Student: The target is the YfbM protein from Betaproteobacteria: MSMIGNFLAVPQEELSALFDTPENIGSTLYEKHSDNVVDLDKAWHAIHFVLTGEQYGGAPPLANAVFGEAPIGEEDVGYGPALGTQAESVKQIAEAICAIEENDFRKRIDIPALSEAEIYPSIWDEGPEAADYITDYFKELQSFYKDAAQNNMAVITFIN
The starting antibody Fv, numbered sequentially along each chain, is: VH: QVQLVQSGAEVKKPGSSVKVSCKASGYDFTKYNMHWVRQAPGQGLEWIGVIPIAVGMTAYNQKFKGRATITADKSTSTAYMELSSLRSEDTAVYYCARQGTYTGGPPFILDVWGQGTLVTVSS VL: QIQLTQSPSSLSASVGDRVTITCSASSSRYYMYWYQQKPGKAPKAWIYKTSNLASGVPSRFSGSGSGTDYTLTISSLQPEDFATYYCQQNSDIIFTFGGGTKVEIK

The predicted pose of the binder on its target:
Amino acid sequence: MSMIGNFLAVPQEELSALFDTPENIGSTLYEKHSDNVVDLDKAWHAIHFVLTGEQYGGAPPLANAVFGEAPIGEEDVGYGPALGTQAESVKQIAEAICAIEENDFRKRIDIPALSEAEIYPSIWDEGPEAADYITDYFKELQSFYKDAAQNNMAVITFIN
Amino acid sequence: QVQLVQSGAEVKKPGSSVKVSCKASGYDFTKYNMHWVRQAPGQGLEWIGVIPIAVGMTAYNQKFKGRATITADKSTSTAYMELSSLRSEDTAVYYCARQGTYTGGPPFILDVWGQGTLVTVSS
Amino acid sequence: QIQLTQSPSSLSASVGDRVTITCSASSSRYYMYWYQQKPGKAPKAWIYKTSNLASGVPSRFSGSGSGTDYTLTISSLQPEDFATYYCQQNSDIIFTFGGGTKVEIK
């Protein structure tokens, strides 16, 4: 069983249209923009936990980096609905996430805490290799948000 | 007082669908995961799936993927489980159950359960 | 998907006996969780993270184990312990329950 975290930057107007007509979400993610999706593999849950200290909750803006702000309809696109984040909020997320230096992020990774909190995936006995894996995808997430914010884009997040 | 109250018993025909509700009270609904578990007469517990209320992600037992749909309404603190294409083997008591956290109950165990909803599928 | 095998499926014992229920996982687990269920009632959280008693659980209960093998032990069986006990694991967000062990008092 595999749960992949996916991130897609779109113009704000496209996100607004999807909230108005959410039945278009499937074709948007899997047809129209399929080649533009950034994939964080299985690292999304650990990244969220490192950023917020919680399995699924936490304080914005960082809490919205992985899971977004609001569901786009109710259609299941893999592991639940896709979630949208407004372009204005994306800038706040980008500022917060890019302020965290790679070395500081790496130092926050507490393998025993991830195991105790039962964070997906079950790789925590791999020690340093798990920490490297999480850190590499955190850097990809930083680059994604930096680019999305610079281009005034909204973001769609989904797990499949 | 932390409480989960489920909708009443249902009798269904094969091929139809059922949607069971679970209303939470006495705690912050959005801070916990909600699970659905069923128990056929005289049988053990069978996990159906989970929804972390804060984010609305869902995960299912593969046996039910494609037939079960778990949703939640934050404004009414209510979780739902819909099971489609019902068969006689789906006759069971369906439970909702909250997963505890470090700050709100014993962590990660299903610490608060609804009273159960009997769904009978008769041909 | 992880399979949990409980043994025995049922047992009869006298008040005061030491009772041990086992739960074997098809692959190594970090933790095991246990529930008590009485007839006609919803299950109750009993033991979490292998060895921690839920609130209100009598100290005669204990949990132990690691890897693939876990146990629930009742040091001195009491009449109110008549119930079915289920183990449960949480692997990559997916829950699995064991088949249950019914404890009957002679």
How does it sit?

Tutor: Heavy-chain Met57 nestles among the target's Met3, Trp44, Tyr56, Tyr79 and Ile159, while heavy-chain Asn33, Pro52 and Val55 gather around Tyr56. Light-chain Lys49 forms a salt bridge with target Glu116, and light-chain Tyr33 and Asn90 hydrogen-bond to target Glu118. All structures and binding outcomes here are computed estimates, not measurements.

Student: What does heavy-chain V55W + light-chain Y30V do?

Tutor: It brings a large predicted loss. Val55 rests against target Tyr56 and Phe67, whereas Tyr30 only grazes the target. The variant has no reliable placement. Tryptophan may be too bulky for valine's spot, though this trial cannot separate the replacements.

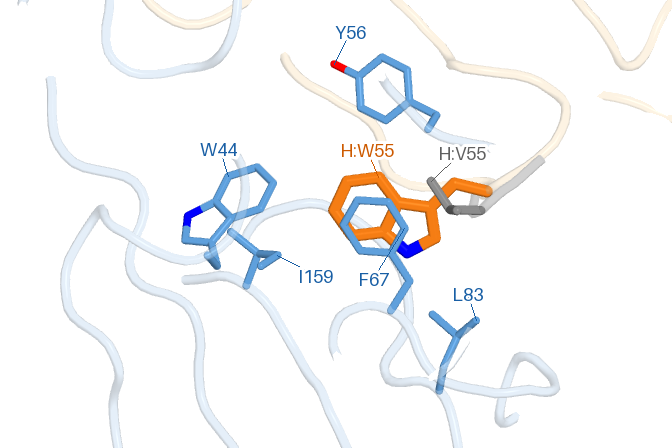
Heavy-chain V55W is shown with the old side chain gray, the new one orange, and target residues including Tyr56 and Phe67 blue. The close-ups each come from a single predicted structure, whose polar contacts are dashed; some don't hold up in repeat predictions, and the text doesn't count them.

Student: And heavy-chain A54M + light-chain K49R?

Tutor: Predicted affinity is far lower, and no convincing complex emerges. Ala54 brushes target Tyr56, while Lys49 engages both the charge and the backbone of target Glu116. Methionine could crowd the surface, or arginine could keep the charge but spoil the geometry.

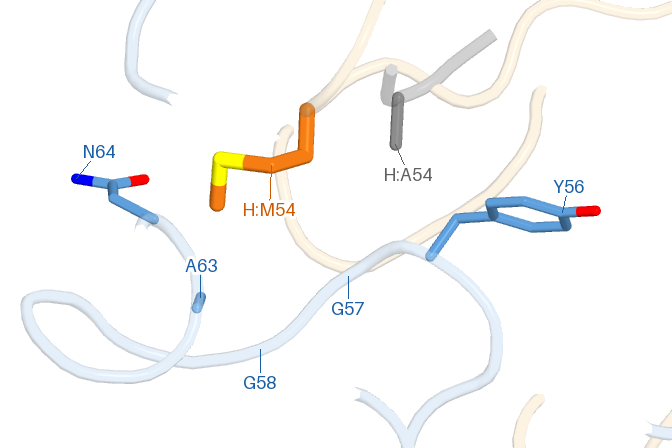
Heavy-chain A54M appears with target Tyr56, Gly57 and Gly58.

Student: What about heavy-chain F108R + light-chain D92M?

Tutor: The calculation strongly disfavors it. Phe108 lies against target Ala117, and Asp92 hydrogen-bonds to the side chain and backbone of target Ser122. Methionine cannot reproduce aspartate's bonds, a plausible cost, but the new contacts are too uncertain to read.

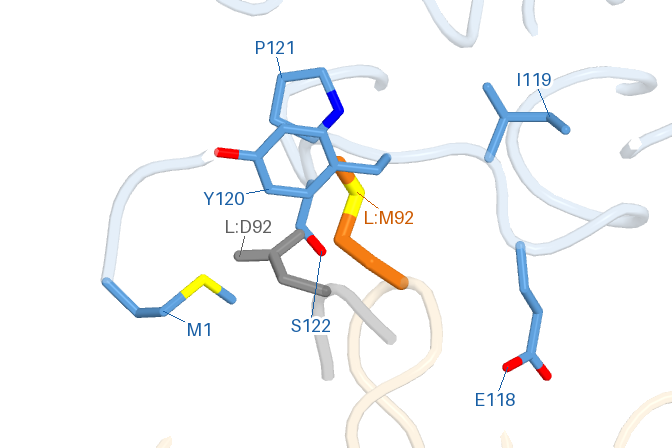
Light-chain D92M is laid onto the earlier design's pose, beside target Tyr120, Pro121 and Ser122.

Student: How does light-chain Y30T + I94F fare?

Tutor: Predicted binding is about unchanged, so the start remains the incumbent. Thr30 gives up tyrosine's glancing contacts, and Phe94 leans on target Met1 as isoleucine does. Light-chain Tyr31 adds a hydrogen bond to target Glu116, without evident benefit.

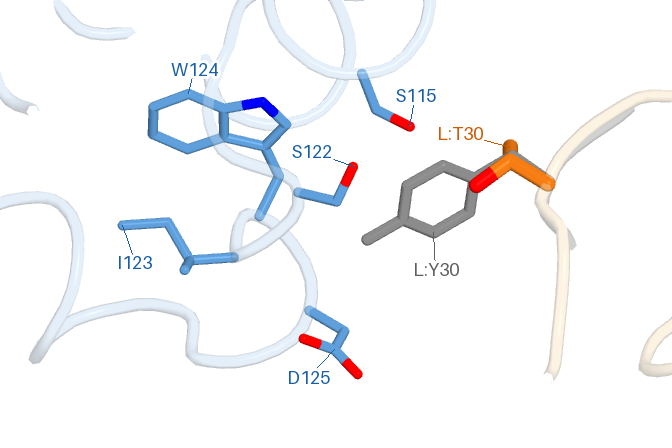
Light-chain Y30T is drawn with target Ser115, Ser122 and Asp125.

Student: What happens with heavy-chain V55M alone?

Tutor: This is expected to be a much weaker binder, with no dependable pose. Here the replacement is isolated. Both residues are hydrophobic, so the surface at target Tyr56 and Phe67 probably needs valine's short, branched shape, which also fits the tryptophan result.

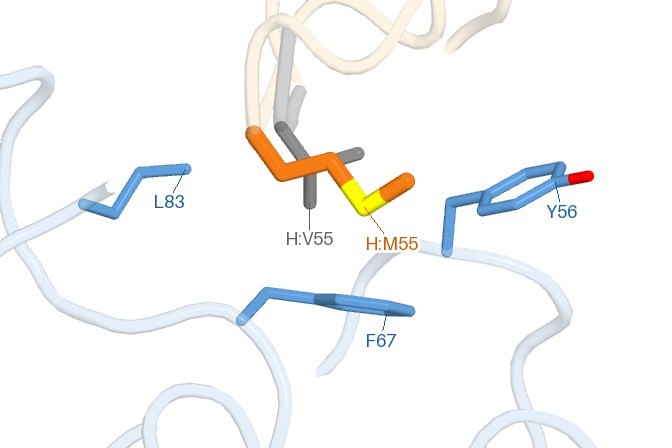
Heavy-chain V55M appears with target Tyr56, Phe67 and Leu83.

Student: And light-chain Y30K?

Tutor: It gives a predicted gain and becomes the incumbent. Lys30 only skims target Ser115 and Asp125. Elsewhere, heavy-chain Phe108 adds packing against target Glu116 and Glu118, and light-chain Tyr31 hydrogen-bonds to Glu116. A positive charge may suit this acidic neighborhood, but such faint direct contact leaves the cause unsettled.

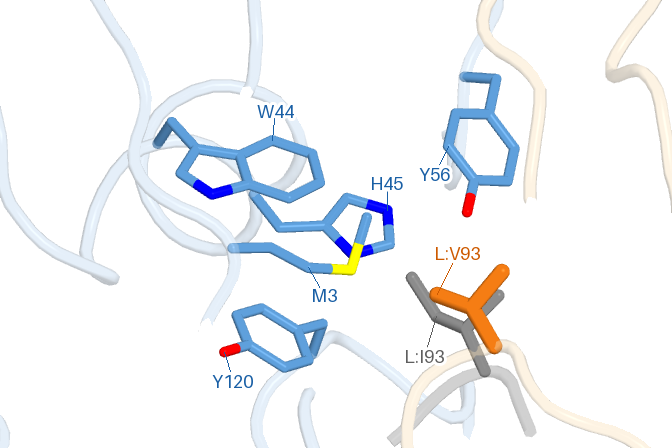
Light-chain I93V is shown with target Met3, Trp44 and Tyr120.

Student: Just before Y30K comes light-chain Y31F + I93V. How does that compare with the start?

Tutor: Predicted affinity is about level, so only Y30K carries forward. Phe31 keeps tyrosine's packing against target Glu116, suggesting the hydroxyl is dispensable. The shorter Val93 still meets target Met3 but no longer Tyr120.

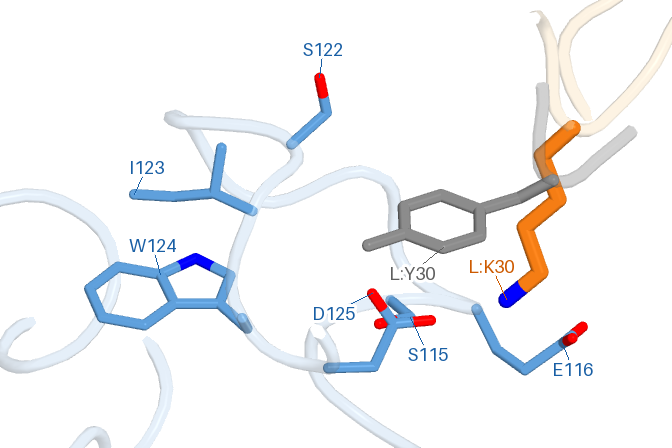
Light-chain Y30K is drawn with target Ser115, Glu116 and Asp125.

Student: With Lys30 in place, what does heavy-chain F108V + light-chain R29V do?

Tutor: The pair is predicted to boost binding, and both replacements are kept. Val108 retains packing against target Glu118 but leaves Glu116 and Ala117. Position 29 has no lasting contact before or after. Heavy-chain Lys31 gains a salt bridge to target Glu54, while light-chain Tyr31 and Tyr33 lose their hydrogen bonds. The interface may resettle, but neither replacement can take sole credit.

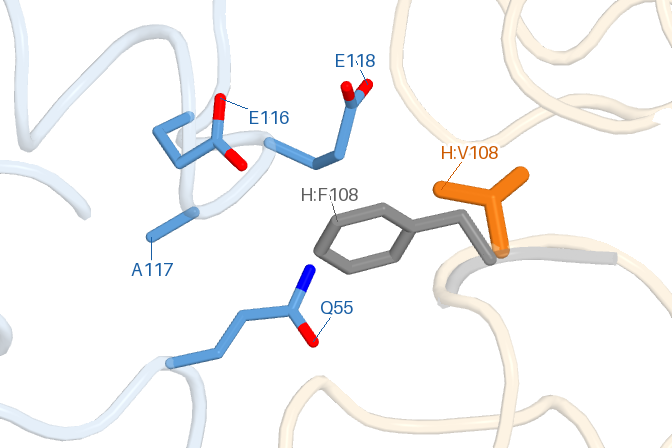
Heavy-chain F108V appears with target Glu116, Ala117 and Glu118.

Student: What about heavy-chain Y102W + light-chain D92P?

Tutor: Predicted affinity is lower. In the incumbent, Tyr102 lies against target Glu116 and Ala117 and hydrogen-bonds to the Glu116 backbone. Tryptophan reaches target Phe49 but loses that bond. Pro92 preserves packing yet drops aspartate's bonds to target Ser122. Added packing seemingly cannot repay the lost polar contacts.

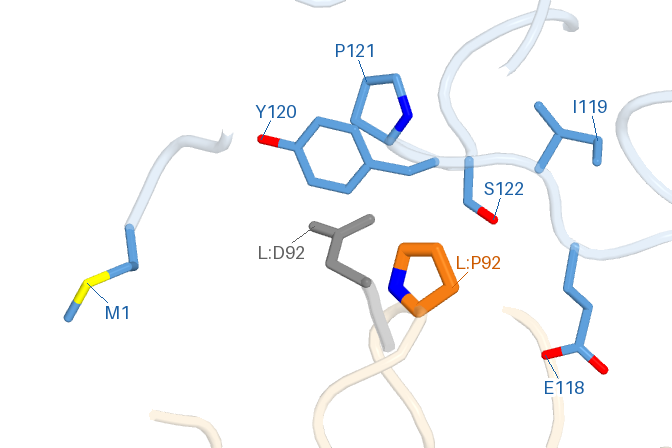
Light-chain D92P is shown beside target Tyr120, Pro121 and Ser122.

Student: And heavy-chain Y102R + light-chain I94T?

Tutor: That is a predicted loss. Arg102 trades the backbone hydrogen bond for a salt bridge with target Glu116, and Thr94 still touches target Met1. Contacts also appear elsewhere, so they explain little. Perhaps the aromatic ring is missed, or polar threonine suits methionine poorly.

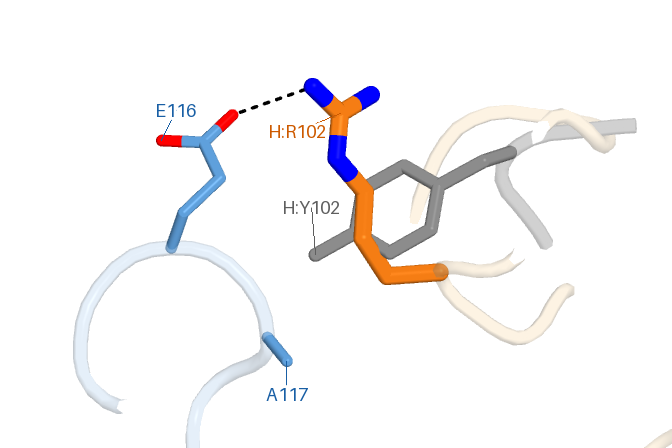
Heavy-chain Y102R appears with target Glu116 and Ala117, the old binder laid onto the new pose.

Student: How does heavy-chain P52A + V108G fare?

Tutor: The calculation favors it, making it the incumbent. Ala52 keeps proline's contact with target Tyr56, while Gly108 scarcely reaches target Glu118. Light-chain Tyr33 and Lys49 gain hydrogen bonds to target Glu118 and the Glu116 backbone, respectively, though heavy-chain Lys65 loses its bond to target Gly78. Smaller, more flexible residues may let the light chain seat better.

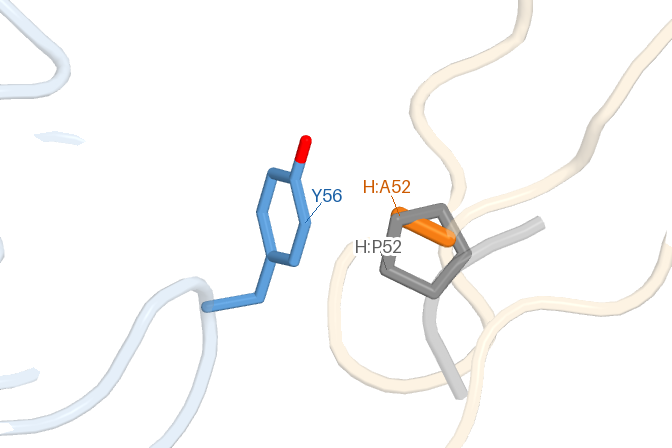
Heavy-chain P52A is drawn with target Tyr56.

Student: What follows from heavy-chain G108H + light-chain K30R?

Tutor: It is predicted to diminish binding. His108 meets target Ala117 and Glu118 and hydrogen-bonds to the Glu116 backbone. Arg30 keeps the salt bridge that Lys30 now makes with target Asp125 and adds packing against Ser115. These richer contacts do not account for the loss.

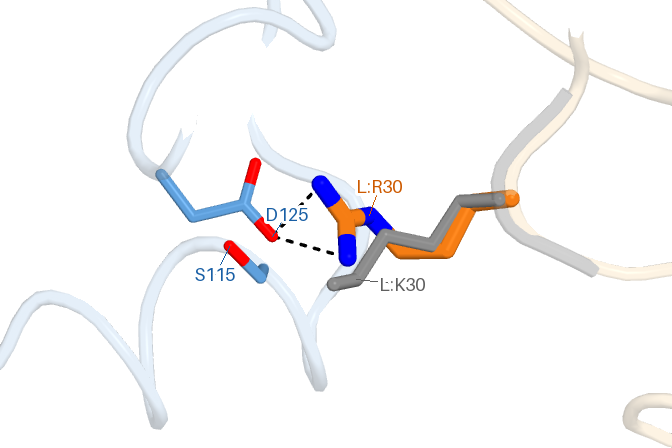
Light-chain K30R appears with target Ser115 and Asp125.

Student: And heavy-chain A52P + light-chain I93F?

Tutor: Predicted affinity is much lower. Position 52 touches target Tyr56 either way. Ile93 contacts target Met3 and Tyr120, whereas phenylalanine also reaches Trp44, His45 and Tyr56. Since earlier incumbents carry Pro52, crowding by the ring is a reasonable suspicion, though proline may contribute.

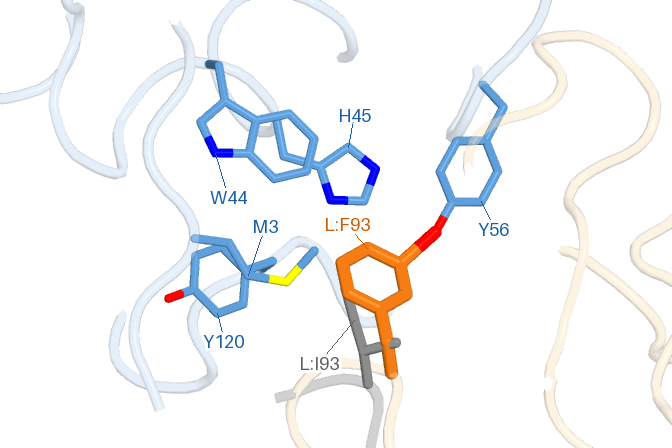
Light-chain I93F is shown among target Met3, Trp44, His45, Tyr56 and Tyr120.

Student: What about heavy-chain T101S + light-chain K30G?

Tutor: Expected binding hardly changes, and the incumbent stays. Ser101 grazes target Gln55 as threonine does. Gly30 forfeits the salt bridge to target Asp125, which suggests that bridge is not essential.

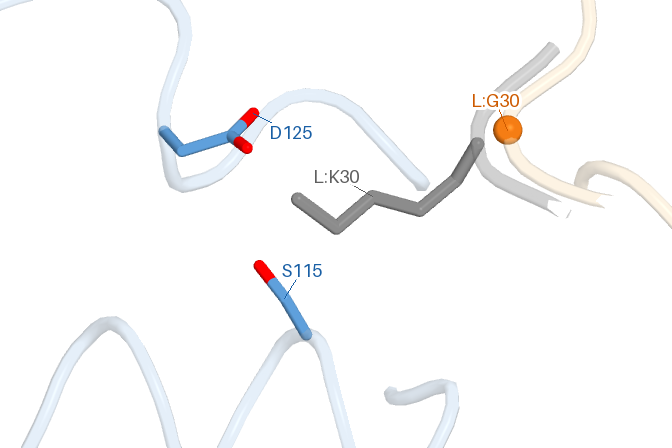
Light-chain K30G is drawn with target Ser115 and Asp125.

Student: Which design ranks highest overall?

Tutor: The one with heavy-chain P52A + F108G and light-chain R29V + Y30K. Its interface is confidently modelled, and it is expected to be a far stronger binder than the start. Its sequence is: VH: QVQLVQSGAEVKKPGSSVKVSCKASGYDFTKYNMHWVRQAPGQGLEWIGVIAIAVGMTAYNQKFKGRATITADKSTSTAYMELSSLRSEDTAVYYCARQGTYTGGPPGILDVWGQGTLVTVSS VL: QIQLTQSPSSLSASVGDRVTITCSASSSVKYMYWYQQKPGKAPKAWIYKTSNLASGVPSRFSGSGSGTDYTLTISSLQPEDFATYYCQQNSDIIFTFGGGTKVEIK

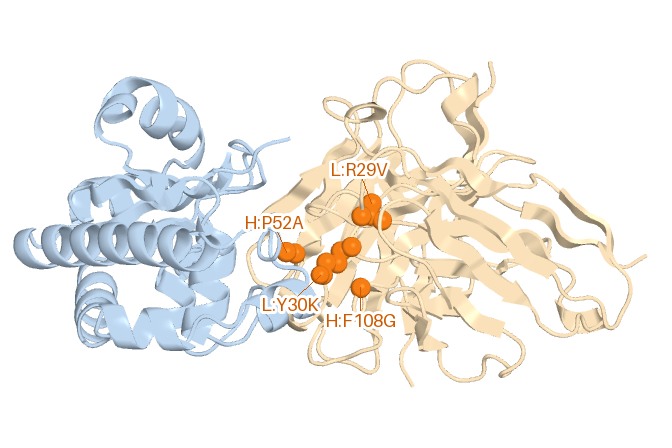
The whole final complex shows the target pale blue, the binder pale orange, and side chains differing from the start as orange spheres.

Student: So what does this target want from a binder?

Tutor: The predictions favor compact hydrophobic residues at its nonpolar surface: heavy-chain Val55 against target Tyr56 and Phe67, and isoleucine or valine at light-chain 93 against target Met3. Heavy-chain Met57 and Thr58 sit at target Tyr79 in both the start and the final design, although no trial tests them.

They also favor keeping the polar network: light-chain Lys49 to target Glu116, light-chain Tyr33 and Asn90 to target Glu118, and light-chain Asp92 to target Ser122. On the heavy chain, tyrosine fares best at 102, and small residues at 52 and 108. Light-chain 30 prefers lysine to tyrosine but appears tolerant.

Avoid longer side chains at heavy-chain 55. More tentatively, since the evidence comes from paired replacements, avoid bulk at heavy-chain 54 and 108 or light-chain 93, and nonpolar residues at light-chain 92. Extra contacts alone do not reliably raise predicted affinity.